User: The target is a DUF2533 domain-containing protein from Bacillales: MSVHKDLINHAANQNKTYQVFQELDQQRENYIEEAVELCKQGLPFSTDKINEVTNRMNKINLRFVPTRKNVTIEMVREYVKSLTNQQ

The starting nanobody, numbered sequentially along its chain, is: EVQLVESGGGLVQAGGSLRLSCAASGSSSSSYDAGWYRQAPGKQRVVVASISDDGSTSYSNSVKGRFTISRDNAKNTVYLQMNSLKPEDTAVYYCWLQLFGMLSYWGQGTQVTVSS

Co-folded model of the target and the binder:
Amino acid sequence: MSVHKDLINHAANQNKTYQVFQELDQQRENYIEEAVELCKQGLPFSTDKINEVTNRMNKINLRFVPTRKNVTIEMVREYVKSLTNQQ
Amino acid sequence: EVQLVESGGGLVQAGGSLRLSCAASGSSSSSYDAGWYRQAPGKQRVVVASISDDGSTSYSNSVKGRFTISRDNAKNTVYLQMNSLKPEDTAVYYCWLQLFGMLSYWGQGTQVTVSS
Repeated sequence: MSVHKDLINHAANQNKTYQVFQELDQQRENYIEEAVELCKQGLPFSTDKINEVTNRMNKINLRFVPTRKNVTIEMVREYVKSLTNQQ
Repeated sequence: EVQLVESGGGLVQAGGSLRLSCAASGSSSSSYDAGWYRQAPGKQRVVVASISDDGSTSYSNSVKGRFTISRDNAKNTVYLQMNSLKPEDTAVYYCWLQLFGMLSYWGQGTQVTVSS
């Protein structure tokens, strides 16, 4: 998996606020990957850690940066299903 | 797995136009946000335009009024129409997609070169 950096416009490259956003975004994706892997194995999983990070990211007031949605158990299941069953 | 394939880049003279395409495969869903980023030599990759799954769009100030992002959900394809191109638009352009608001995917990039 490649590191997804530089999601921020050029004016924001010099701004610590965008650096915090990027770090949180990476942490969020790491938690999502953990939940997806558990779901693939048929094991119990939670989205609480994902959503704690998501809420912190959405409190950062940045223009031109897409907001992140809270992740539900059903979203994780649908994501995994979309990769394996191709429905 | 989800794969993104960009096309449409190339060499064009200033004032010209190009249309970039990004075809997504490996998922049966059109529940994604998408965007285009660019990276000029020696610089960081920055957002150019984005489009949400409901069709809402956003543009950086440097391209507003010249570039248009759009999507065709039937083809799972995202487009960037680039008009009034300037040498400053020269960069590798990357398609980005985030499926279900969850994980991000990137294309390999397509070179756009605008000659003066």

Reply: Every structure and effect on binding described here is a computed prediction, not a measurement.

User: What do Q98→E and S104→H in the binder's CDR3 do?

Reply: They are predicted to leave binding about the same, so the starting design remains the incumbent. The pose shifts, and binder E98 and D33 form salt bridges with target K69. H104 rests against target R68, but gives up serine's hydrogen bonds to target E29. Binder L99, G101 and L103 also lose contacts, so gains and losses may cancel.

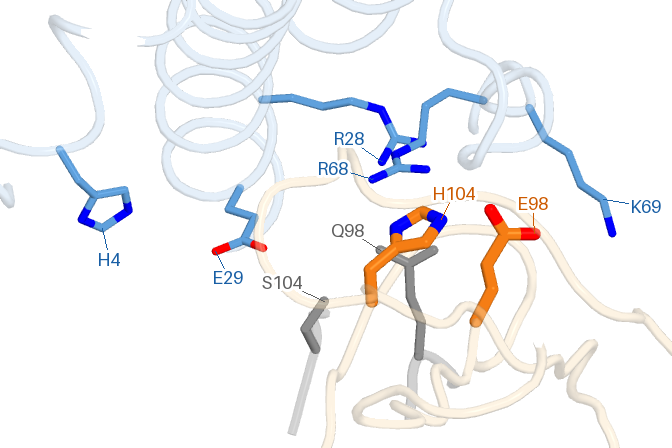
Q98→E and S104→H near target E29, R68 and K69, with old side chains gray, new ones orange and target residues blue. Only one of the repeated predictions is pictured each time, with dashes for its possible hydrogen bonds; the discussion ignores those that don't recur across predictions.

User: What about F100→R with M102→D, also in CDR3?

Reply: This pair is predicted to impair binding severely. F100 lay against target E78, Y79 and S82, and M102 against target I32, V71, M75, V76 and Y79. The variant has no reliable pose, plausibly because charged side chains suit this largely hydrophobic surface poorly.

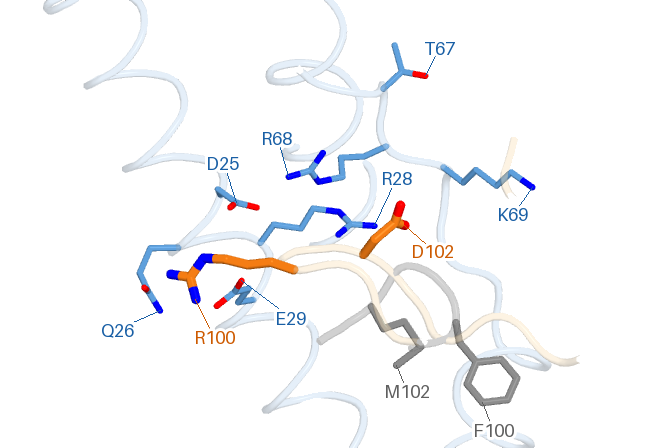
F100→R and M102→D, with target R28, E29, R68 and K69.

User: And Q98→E with L103→F?

Reply: These are predicted to improve binding, and the variant becomes the incumbent. E98 only grazes target T67, R68 and K69. Leucine 103 touched target E29, I32, E33 and Y79, while phenylalanine keeps to I32 and Y79, natural partners for an aromatic ring. As the pose shifts, binder D33 pairs with target K69, and binder Q44 and W96 reach target F64 and P66, although L99, S104 and Y105 lose contacts. Neither mutation can take sole credit.

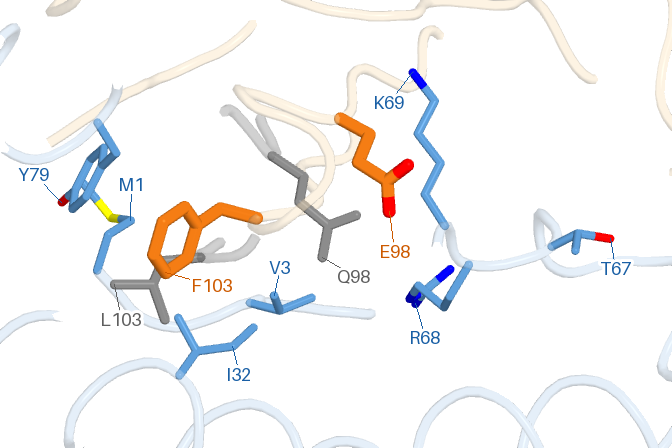
Q98→E and L103→F, with target I32, K69 and Y79.

User: How do G101→I and Y105→R fare?

Reply: They are predicted to be very harmful. G101 made a backbone hydrogen bond to target R28, while Y105 had no lasting contact. No dependable pose emerges, perhaps because branched isoleucine disfavors a loop shape that glycine allows.

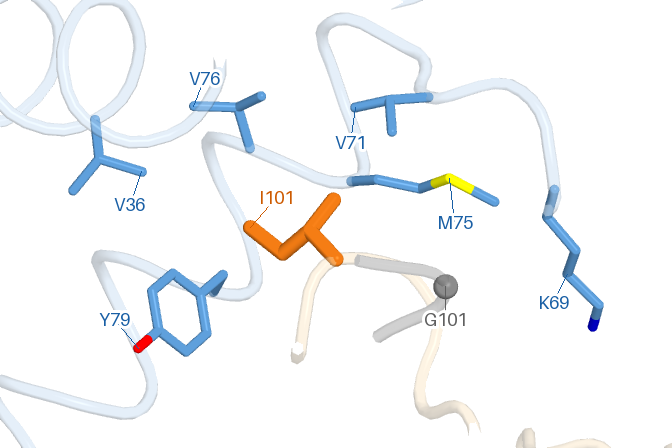
G101→I, with target K69, V71, M75 and Y79.

User: What happens with S31→R in CDR1 and W96→V in CDR3?

Reply: The variant is predicted to impair binding. Position 31 stays clear of the target either way. Valine loses tryptophan's contact with target P66, and the binder adopts a different pose. Proline stacks well against aromatic rings, which may explain the cost.

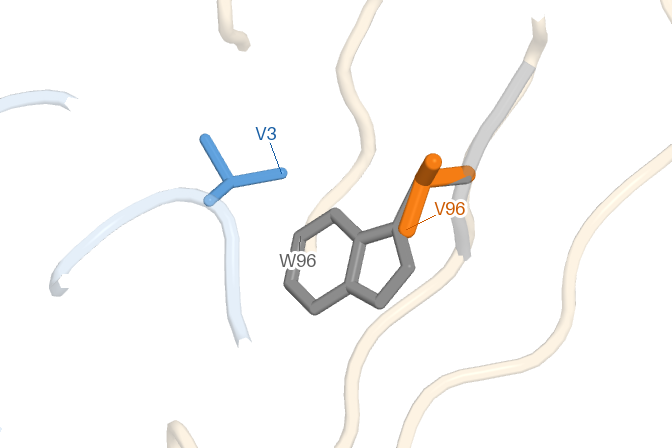
W96→V near target V3, with the old binder laid onto the new pose.

User: And S27→T in CDR1 with Y105→F?

Reply: Both together are predicted to be harmless, though without a gain, so the incumbent stays. Neither position holds a steady target contact before or after these conservative changes.

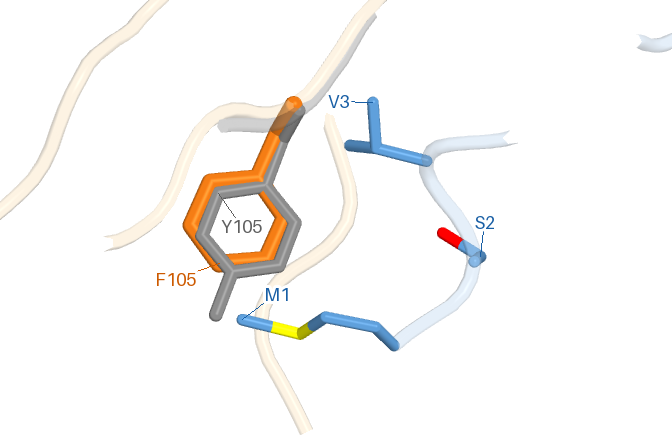
Y105→F, with target M1, S2 and V3.

User: What about G101→W with F103→V?

Reply: That combination is predicted to be harmful. The incumbent's G101 bonded to target R28 and its F103 leaned on target I32 and Y79, but the variant cannot be placed with confidence. Tryptophan may crowd the loop, and valine may be too short to replace the ring.

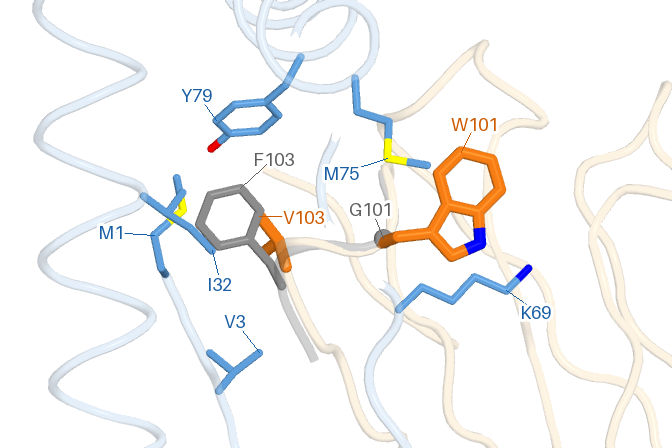
G101→W and F103→V, with target I32, K69, M75 and Y79.

User: How about E98→D and F103→L?

Reply: They are predicted to impair binding. Of glutamate's light contacts, the shorter aspartate retains only target K69. Leucine keeps target Y79 but loses I32, and binder M102 loses a backbone hydrogen bond to target R28. Reduced reach at either position could be responsible.

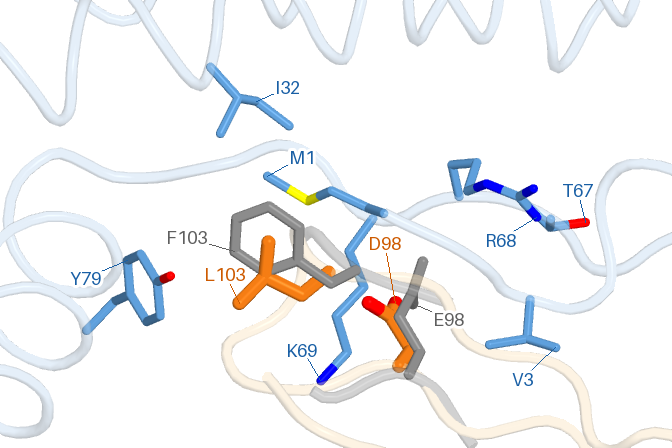
E98→D and F103→L, with target I32, K69 and Y79.

User: What do G26→V and D33→T in CDR1 do?

Reply: Their predicted effect is neutral, and the incumbent stands. Threonine gives up the salt bridge to target K69. In a shifted pose, binder V26 brushes target Q86 and binder S27 settles against it. The bridge appears dispensable, or else these contacts compensate.

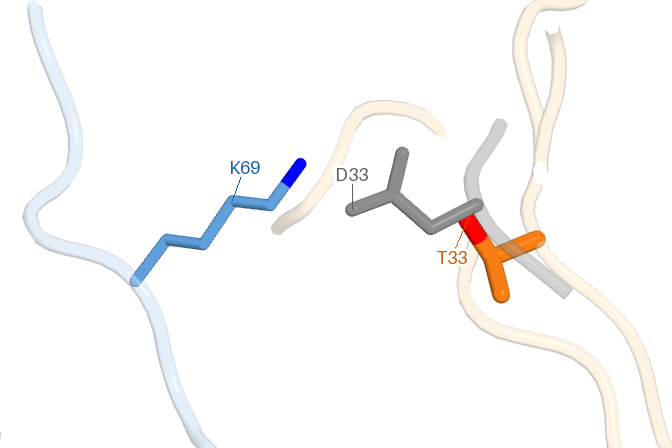
D33→T, with target K69.

User: And M102→L with S104→H?

Reply: This variant is predicted to be helpful and takes over as the incumbent. Leucine preserves methionine's backbone bond to target R28 and its contacts with target I32, V71, M75, V76 and Y79. With the pose shifting, histidine lies against target R68, which serine only skimmed. A less flexible hydrophobic side chain and fuller contact with arginine could both contribute.

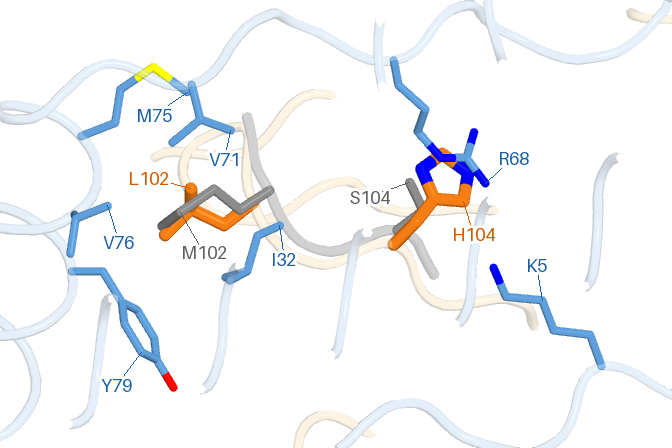
M102→L and S104→H, with target I32, R68, V71, M75 and Y79.

User: What about F100→Y with G101→D?

Reply: The pair is predicted to impair binding sharply. F100 met target E78, Y79 and S82, and G101 bonded to target R28, but no trustworthy pose remains. Aspartate adds charge and restricts the backbone, arguably a bigger disturbance than tyrosine's hydroxyl.

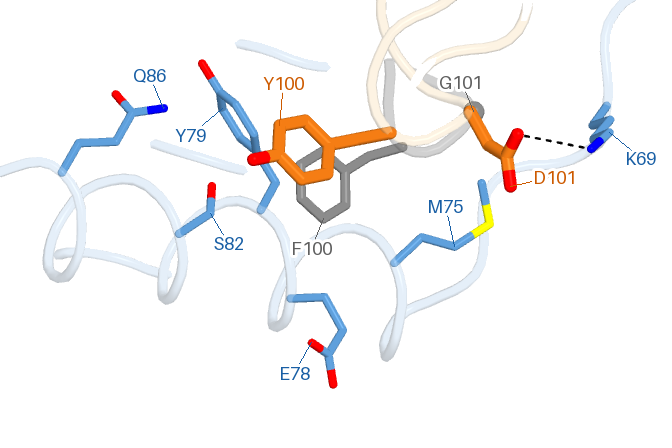
F100→Y and G101→D, with target K69, M75, E78 and Y79.

User: How do S31→N in CDR1 and S58→T in CDR2 fare?

Reply: They are predicted to improve binding greatly, making this the incumbent. Neither position has a steady target contact, before or after. The pose shifts, and the binder's framework R45 gains a hydrogen bond to the backbone of target F64. The contacts do not explain how these mutations produce such a gain.

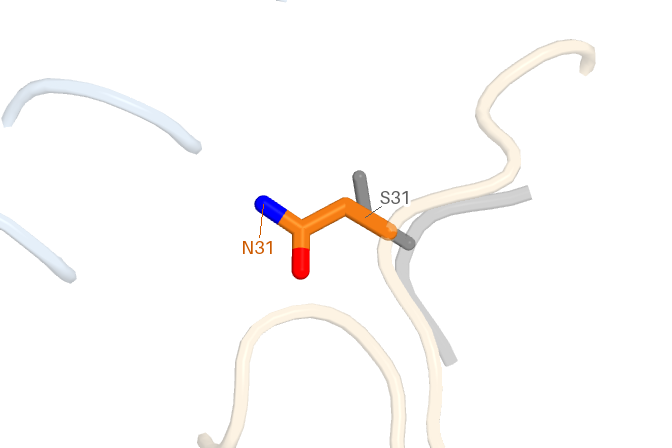
S31→N, with no target residue close enough to be drawn.

User: And F100→L with F103→M?

Reply: These are predicted to be highly harmful. The incumbent's two rings covered target E78, Y79 and S82 on one side, and E29, I32 and Y79 on the other. The variant's placement is uncertain even though both replacements are hydrophobic, suggesting that aromatic shape matters at one or both sites.

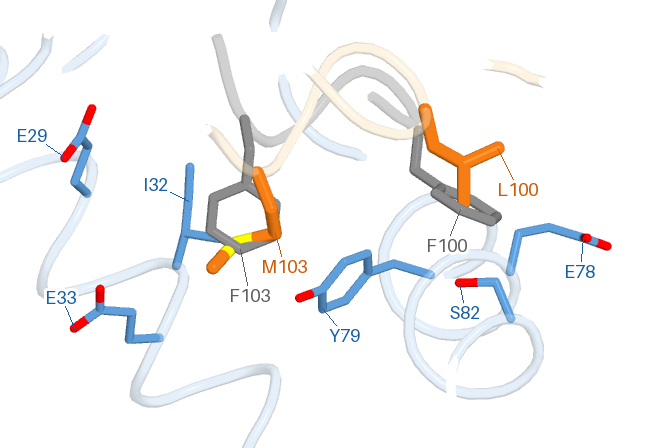
F100→L and F103→M, with target E29, I32, E78, Y79 and S82.

User: What happens with S28→L in CDR1 and W96→F?

Reply: Binding is predicted to be strongly impaired. Leucine, like serine, just brushes target Q86. Phenylalanine loses target P66, as does binder W106, and the R45 bond to target F64 disappears, although binder V46 now touches F64. As with valine, a side chain smaller than tryptophan seems unable to hold P66.

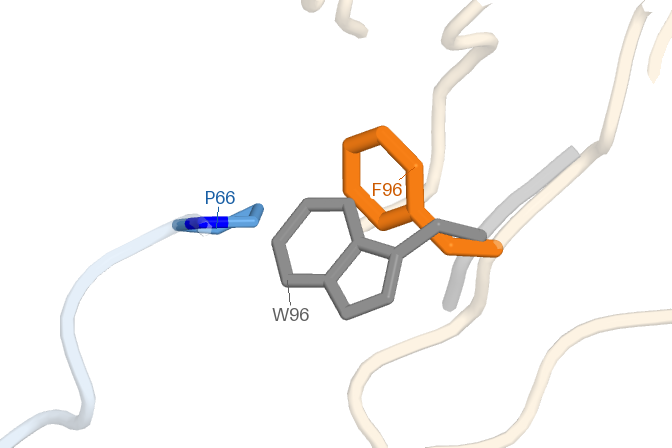
W96→F, with target P66.

User: What about E98→Q with F100→Y?

Reply: This variant is predicted to be harmless but no better, so the incumbent is kept. Glutamine gives up the salt bridge that E98 makes with target K69 in the incumbent. Tyrosine keeps phenylalanine's contacts with target E78, Y79 and S82, and binder Y37 gains a hydrogen bond to the backbone of target V65. Tolerance of tyrosine here points to G101→D as the earlier problem.

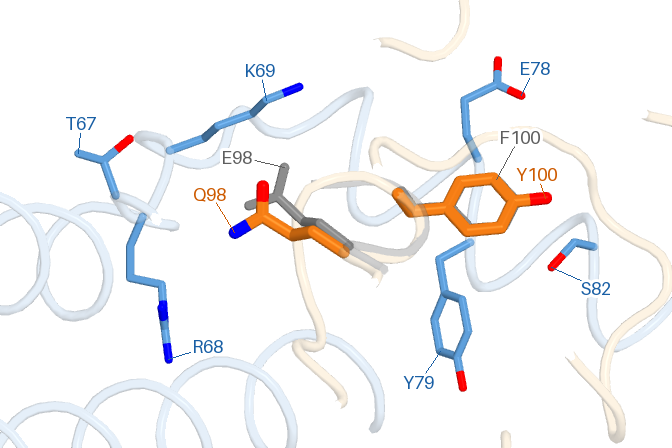
E98→Q and F100→Y, with target K69, E78, Y79 and S82.

User: And L99→G with L102→I?

Reply: They are predicted to impair binding heavily. Glycine loses leucine's faint contact with target Y79. I102 retains target R28, I32, V71 and M75 but also loses Y79, and binder G101 no longer bonds to R28. A looser loop or isoleucine's different branching could be the cause.

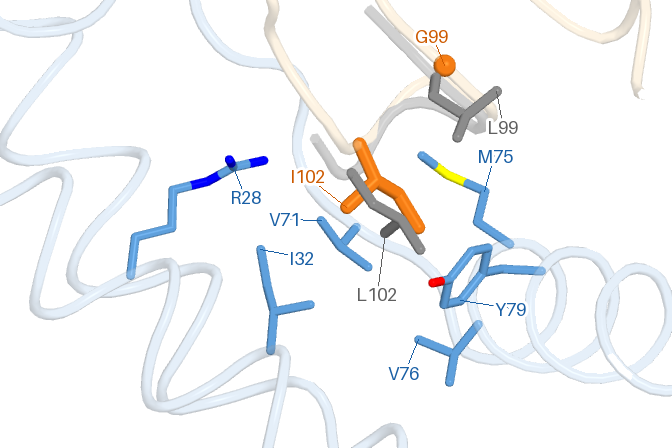
L99→G and L102→I, with target R28, I32, M75 and Y79.

User: How about S28→A with G101→Y?

Reply: The pair is predicted to be very harmful. Alanine sits closer against target Q86. Tyrosine keeps the backbone bond to target R28 and adds contacts with target K69 and M75, while binder Y37 bonds to target V65. However, binder L102 loses M75, so the new ring may disturb its neighbor's fit.

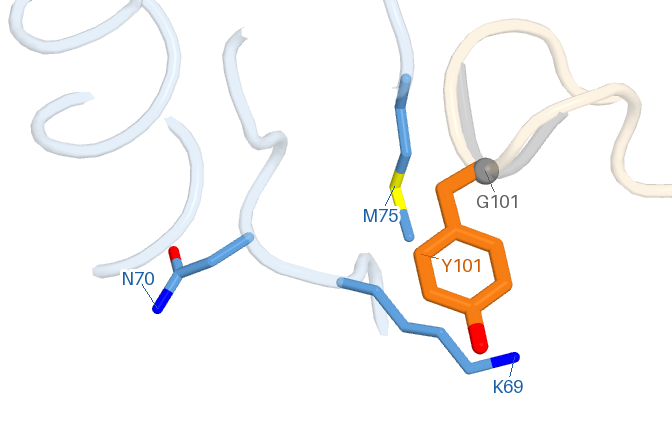
G101→Y, with target K69, N70 and M75.

User: What do S29→A in CDR1 and H104→R do?

Reply: They are predicted to impair binding substantially. Alanine makes a slight new contact with target S82. Histidine was hydrogen-bonded to target R68, whereas arginine bonds to the backbone of target P66 and puts its positive charge beside R68, which probably repels it. Binder V47 and W106 gain contact with target F64, but Y37 loses P66, and Q44 and R45 lose F64.

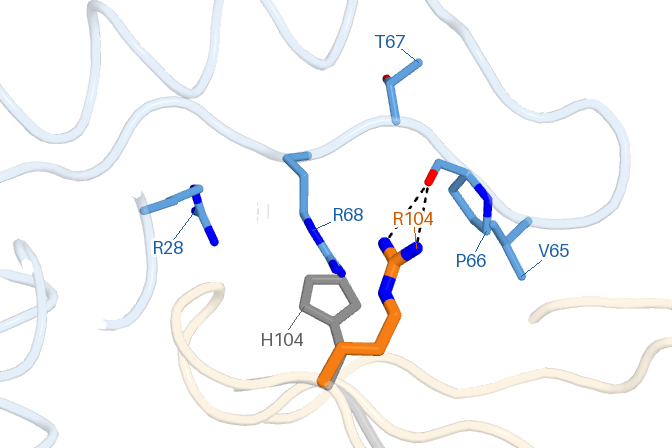
H104→R, with target P66, T67 and R68.

User: Which design comes out best, and what does this target want?

Reply: The best is the incumbent carrying S31→N, S58→T, Q98→E, M102→L, L103→F and S104→H. It has a confidently modelled interface and is predicted to bind far better than the start: EVQLVESGGGLVQAGGSLRLSCAASGSSSSNYDAGWYRQAPGKQRVVVASISDDGSTTYSNSVKGRFTISRDNAKNTVYLQMNSLKPEDTAVYYCWLELFGLFHYWGQGTQVTVSS

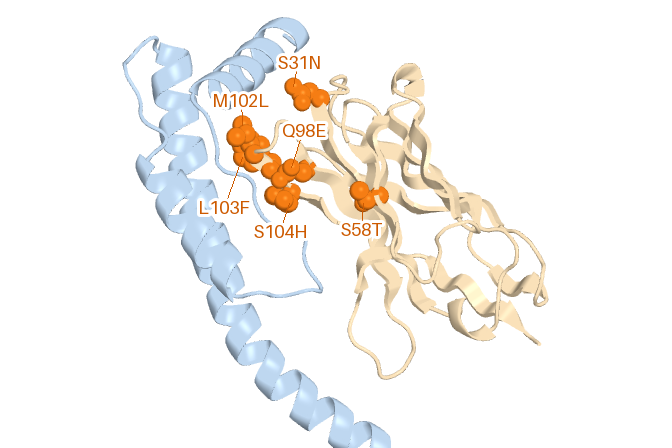
The final complex, with the target pale blue, the binder pale orange and side chains that differ from the start as orange spheres.

The predictions favor a hydrophobic CDR3 against the target's helical surface around I32, M75 and Y79: phenylalanine or tyrosine at binder position 100, leucine at 102 and phenylalanine at 103. They favor glycine at 101, whose backbone, like that of L102, bonds to target R28.

Along the target's loop from F64 to K69, they favor binder W96 against P66 and H104 against R68, supported by framework Y37, Q44, R45 and W106. Binder D33 and E98 pair with target K69, though each bridge can be lost at little predicted cost. N31 and T58 are favored together, for unclear reasons.

The predictions disfavor charges at binder positions 100 and 102, replacing G101, shrinking W96 or F103, and arginine at 104 beside target R68. Because the mutations come in pairs, each single-position preference remains an inference.